A tryptophan in a loop of the target, with a tyrosine and a phenylalanine just beyond it and acidic residues nearby, marked the site for this nanobody. The target was an SRCR domain-containing protein from Episquamata, possibly just one domain of it.

Target sequence: MGPQKLFRWMLLIHAALLQESGIVDIVMLLNGWNRCVGRLEVYYRGIWGTVCDDYFNPINAHVACNQLACGNATKVVGWAYFGQGSGNISLDDVKCTGNEPTIWDCVHAGWFNHDCGHNEDVGVICSGNISLNIYI

Starting nanobody: DVQLVESGGGLVQPGGSLRLSCAASGDSITNYAMGWYRQAPGKQRELVATIYGAGALEYADSVKGRFTISRDNAKNTVYLQMNSLRPEDTAVYYCNAVAAVPGKNRPAYWGQGTLVTVSS

Computed backbone of the complex, before any changes:
């Protein structure tokens, strides 16, 4: 099992335990080279899903990066740049103002409402962790 | 815009191997999902293999274990290594680039195709 799959499984186990309390929903960036880069996925009410790249812009990515404590967005990529996800597509037509605490607090088409395939799974590249801030 | 030129097609016996090349110019292939499609006479064009911008790979079930897509970013070139070729692999093979940008109106580009004939 690769490191990102193991990490995802550990987060799923943790989220399942907290699901009984009704307080844990998670965003992740998968299949990139670190936790601040990858395909955007959300765990909401026990259900994992990807985010469609339709109209997904840098402001949306900024909210996702901030939610993950990954600094600012540096790039948005589409057309499954980080590979296709599987299962559900949770969000589409996301329209953030930039100050939302979570990506799902942004205006969107409603949970699981989309006209997308997984070849449209959005990816986000954040400015990152301490090692990615080498310019300071 | 990216321009794509395929090469490496030809006549090969069943069980043989060929390597197709797709030389790209005008933009870096890492900004695209690069793919190989094929079209046999009288059939619709079908996906064979894709290499996504960050390097994830996907294959059609009919070619898994026999074909390998790869790329050389320094040469801006995508390859399709075709091993254990069968007569049903006979087709015109096309290189494709789909821009790895968000949105519904993303640019896509096609090469001219290269013929592969697998015949005894």

All structures and binding effects here were computed, and experiments would be needed to confirm them. Numbering runs sequentially along each chain and follows no antibody scheme.

At the start, the binder's CDR2 met the target's A80, Y81, F82 and Q84, while CDR3 reached from W79 to the acidic D53, D54 and D115. A script chose the replacements, and each design was built on and compared with the best so far, the incumbent.

Applied to the starting binder, A56S in CDR2 was predicted to benefit binding. The alanine had only brushed the target's G83, whereas serine also lightly touched N31 and F82. A small polar group plausibly suited this edge of the interface, although the contacts were faint. S56 was carried forward.

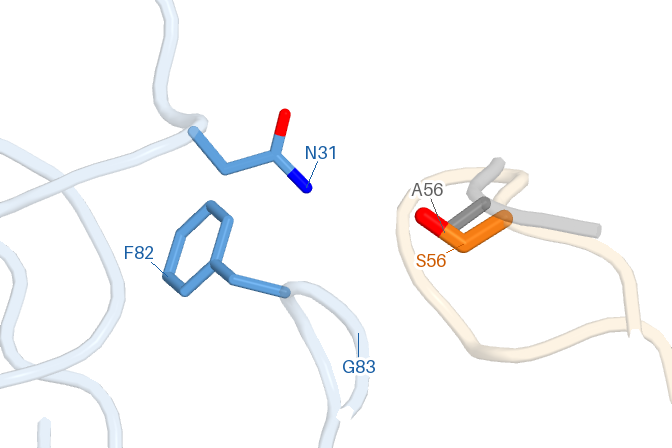
Binder replacement A56S beside target N31, F82 and G83, with the old side chain gray, the new one orange and target residues blue. Dashes in these pictures mark polar contacts in a single prediction; the discussion ignores those that don't recur across predictions.

Relative to the incumbent, T30M in CDR1 with G103N and R106F in CDR3 made the predicted interaction much weaker. No reliable binding mode emerged. T30 had grazed the target's Y81, the G103 backbone had hydrogen-bonded to D53, and R106 had formed a salt bridge with D53 while lying against W79. Phenylalanine cannot supply that charge, which made R106F a suspect, but the three changes were not separated.

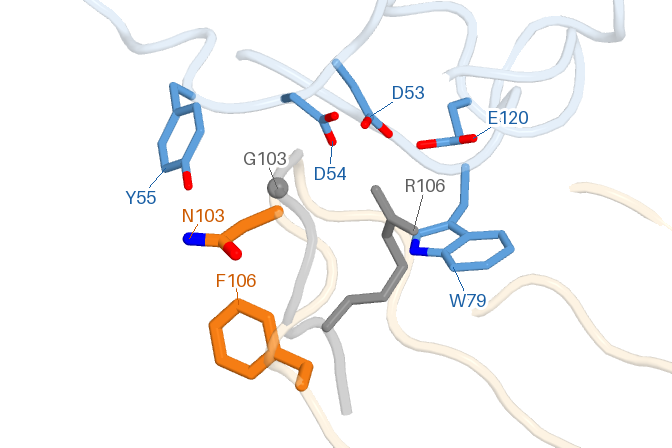
R106F and G103N near target D53, D54, W79 and E120.

Y52W in CDR2, combined with V98L and K104V in CDR3, was likely a major setback. The model could not place this binder with confidence. Y52 had rested on the target's A80 and Q84 and hydrogen-bonded to Q84, V98 had sat against W79, and K104 had paired with D54 and D115. Enlarging two packing residues while deleting a positive charge offered several possible causes.

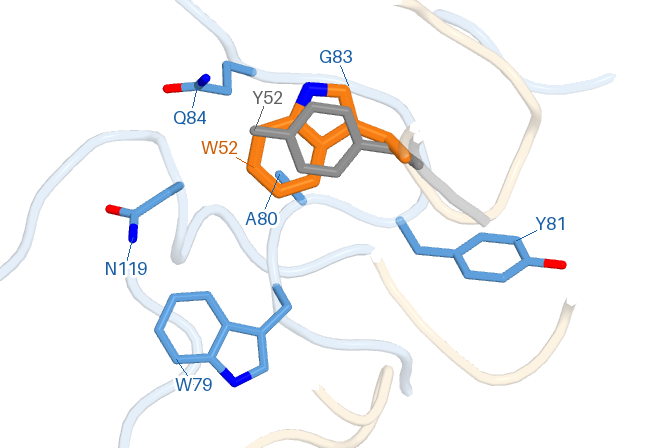
Y52W near target A80, Y81 and Q84.

G103S alone yielded a binder predicted to be about equivalent to the incumbent. The glycine's backbone hydrogen bonds to the target's D53 gave way to light contact with D53 and D54, and the binder's E58 stopped packing against Q84. Those interactions were apparently dispensable here. The incumbent kept its glycine.

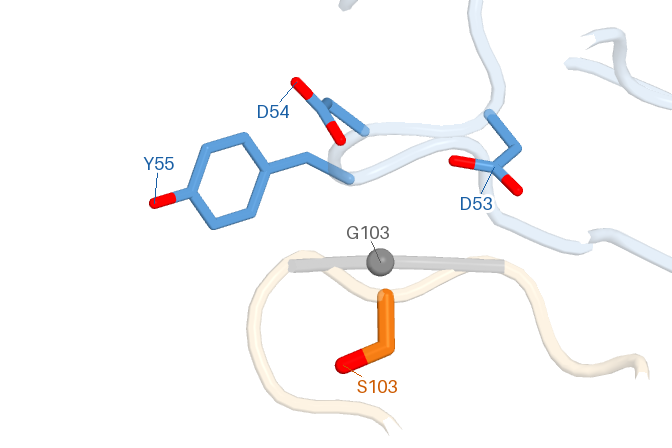
G103S beside target D53, D54 and Y55.

Together, T30W, S56R and K104H, one in each CDR, were predicted to be highly unfavorable for binding. The complex had no dependable arrangement. Two small residues at the margin had become bulky, and histidine, shorter than lysine and mostly uncharged at neutral pH, was a poor candidate to maintain the salt bridges to the target's D54 and D115. Any of these might have contributed.

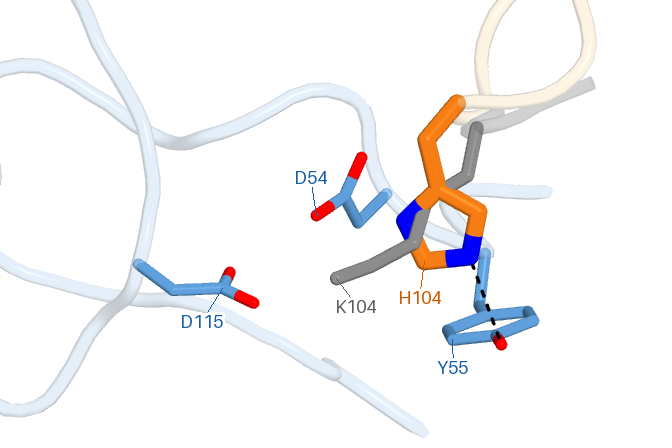
K104H near target D54, Y55 and D115.

On its own, P102F in CDR3 was predicted to be severely detrimental to binding. Proline had nestled against the target's D53, F56, V76 and V77, and with phenylalanine no convincing pose remained. The hydrophobic neighbors might seem to invite an aromatic ring, but the space was probably too tight for one.

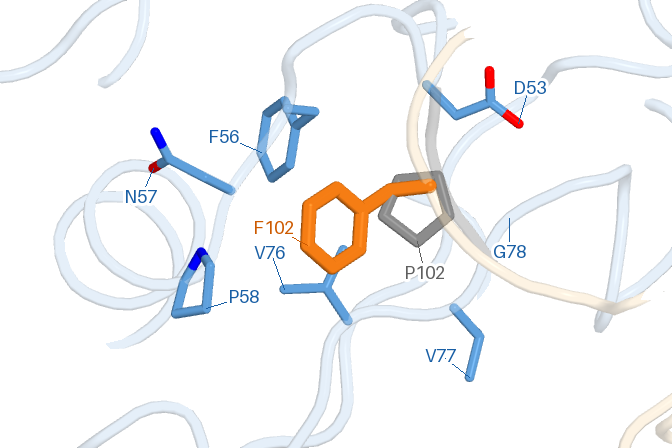
P102F near target D53, F56, V76 and V77.

Compared with the incumbent, S56G made the modelled interaction far weaker. Serine's light contacts with the target's N31, F82 and G83 disappeared, as did the packing of the binder's E58 on Q84. Such small losses did not explain so large a drop. With glycines already at binder positions 53 and 55, another may have left CDR2 too flexible.

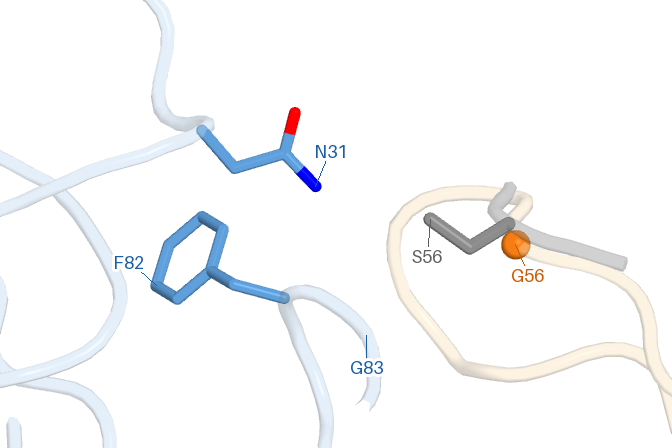
S56G beside target N31, F82 and G83.

The CDR3 pair P102A and A108E was likely an improvement. Alanine kept proline's packing on the target's D53 but gave up F56, V76 and V77, and position 108 made no lasting target contact before or after. These contacts did not account for the gain, and neither replacement could be credited alone. Both entered the incumbent, in which the binder's S56 now hydrogen-bonded to the target's N31, and R106 paired with E120 as well as D53.

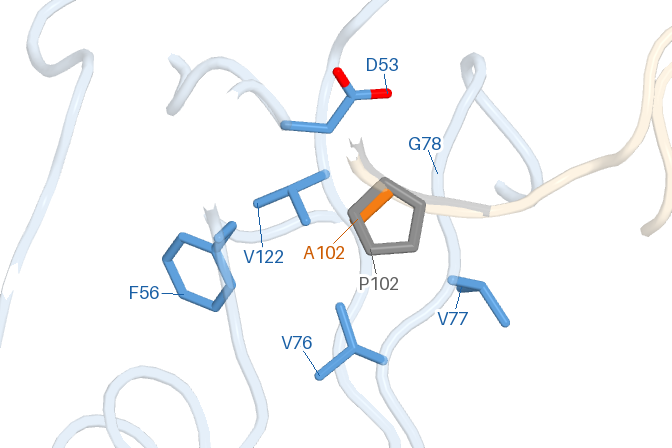
P102A near target D53, F56, V76 and V77.

A102G with G103D yielded what was predicted to be a much looser binder. At position 102, packing on the target's D53 dwindled to glancing contacts with D53, Y55 and G78, and position 103 lost its backbone hydrogen bond to D53. Serine had lost that bond without penalty, so likelier causes were a negative charge beside the target's D53 and D54, a floppier loop, or both.

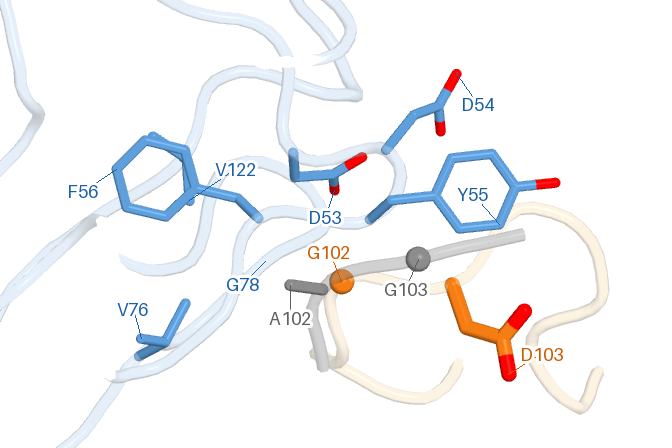
A102G and G103D near target D53, D54, Y55 and G78.

A33I, G53M and A102H, spanning all three CDRs, were strongly unfavorable for predicted binding. No trustworthy pose was found. The binder's A33 had skimmed the target's W79, G53 had skimmed Y81, and A102 had leaned on D53. Every replacement added bulk where a small residue had approached the target, so crowding was a reasonable guess, and histidine at 102 echoed the earlier phenylalanine.

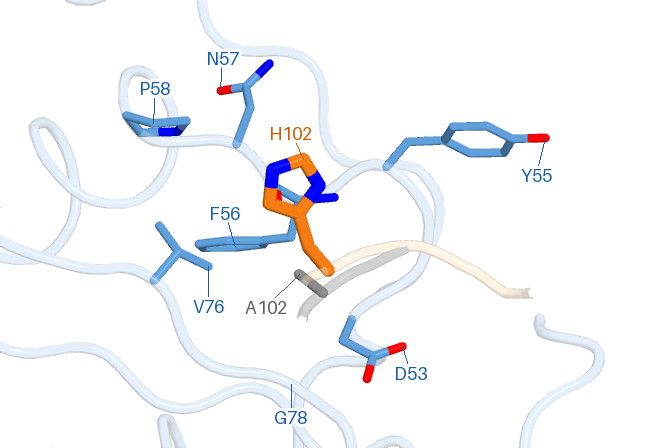
A102H near target D53, F56 and V76.

In CDR2, G53L with A54P was predicted to harm binding badly. The binder no longer settled into a credible position. A54 had packed against the target's Y81 and F82 and shared a backbone hydrogen bond with Y81, which G53 had lightly touched. Proline has no amide hydrogen to donate, and leucine cannot adopt every conformation open to glycine, so either could have disrupted this turn.

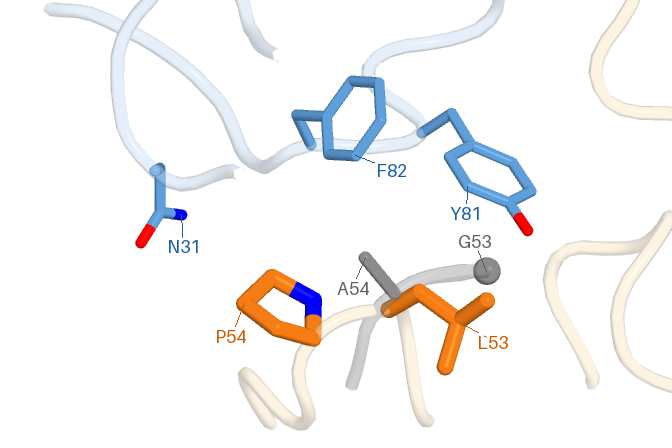
A54P and G53L near target N31, Y81 and F82.

Against the incumbent, Y52A, S56R and E58F, all in CDR2, greatly weakened the computed interaction. The pose again became uncertain. These replacements removed the side chains that had hydrogen-bonded to the target, Y52 and E58 to Q84 and S56 to N31, along with the ring that had covered A80. The combined loss seemed a sufficient explanation, though each share was unknown.

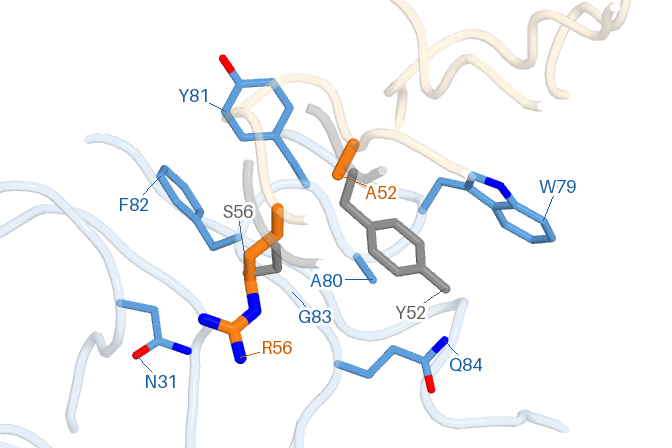
Y52A and S56R near target N31, A80 and Q84.

T30I in CDR1 with V98P and R106Y in CDR3 was likely a large step backward. The prediction gave no firm placement. T30 had only grazed the target's Y81, but V98 and R106 had both pressed against W79. Tyrosine could not reproduce arginine's salt bridges to D53 and E120, and proline may have distorted the base of CDR3.

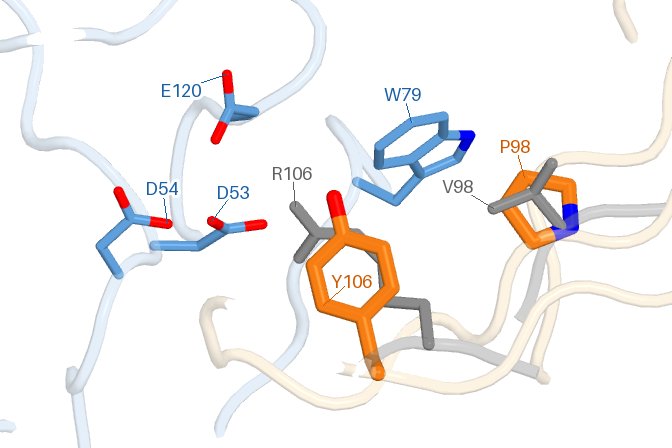
R106Y and V98P near target D53, W79 and E120.

L57I in CDR2 with A102P and G103R in CDR3 yielded a binder expected to be tighter. The restored proline packed on the target's F56 and V76 in addition to D53. Arginine made only slight contact with D53, without glycine's backbone hydrogen bond, position 57 still had no stable target contact, and the binder's E58 lost its hydrogen bond to Q84. Proline's packing and extra positive charge near the acidic patch could both have helped, but neither was isolated. All three replacements were kept.

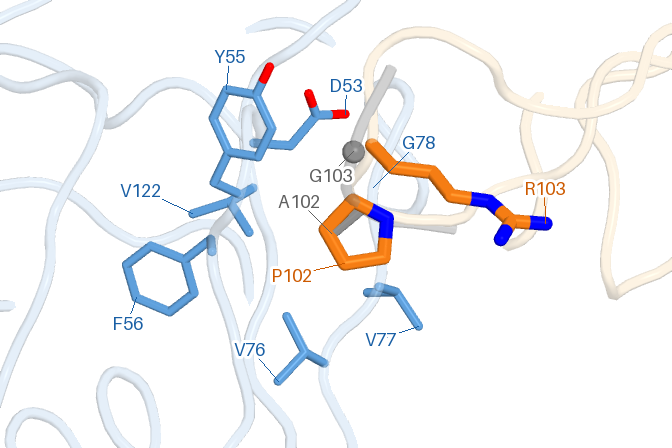
A102P and G103R near target D53, F56 and V76.

V98L by itself in CDR3 was predicted to be unfavorable for binding. Leucine packed on the target's W79 just as valine had, so the contacts did not explain the decline. The shorter, beta-branched valine perhaps fitted the ring or supported the loop better, and it was retained.

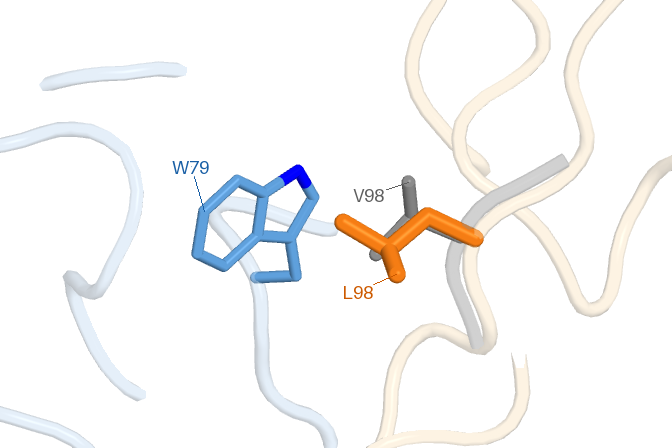
V98L beside target W79.

The best design overall therefore carried A56S, L57I, G103R and A108E, with position 102 back to its original proline. It was predicted to bind far better than the start, with a confidently modelled interface.

Final nanobody: DVQLVESGGGLVQPGGSLRLSCAASGDSITNYAMGWYRQAPGKQRELVATIYGAGSIEYADSVKGRFTISRDNAKNTVYLQMNSLRPEDTAVYYCNAVAAVPRKNRPEYWGQGTLVTVSS

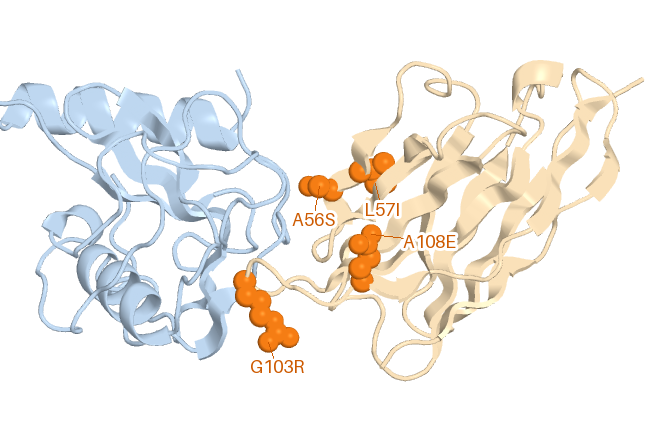
The final complex, with the target pale blue, the binder pale orange and side chains that differ from the start as orange spheres.

Taken together, the predictions favored a binder that met the target's acidic patch with long, positive side chains: K104 for D54 and D115, and R106 for D53 and E120, with R106 also lying against W79. They favored compact residues for close packing, namely V98 on W79, proline or alanine at 102 against D53, and A54 and A100 against Y81, where these two alanines also made backbone hydrogen bonds to Y81 and G78, respectively. In CDR2, Y52 supplied a ring for A80 and a hydrogen bond for Q84, and serine was preferred at 56. Position 103 tolerated glycine, serine or arginine.

The clearest things to avoid, each tested alone, were phenylalanine at 102, glycine at 56 and, less severely, leucine at 98. The predictions also argued against losing the charge at 104 or 106, placing an acid at 103, replacing Y52, or putting bulk or proline into the CDR2 turn, although those warnings rested on designs with several replacements at once.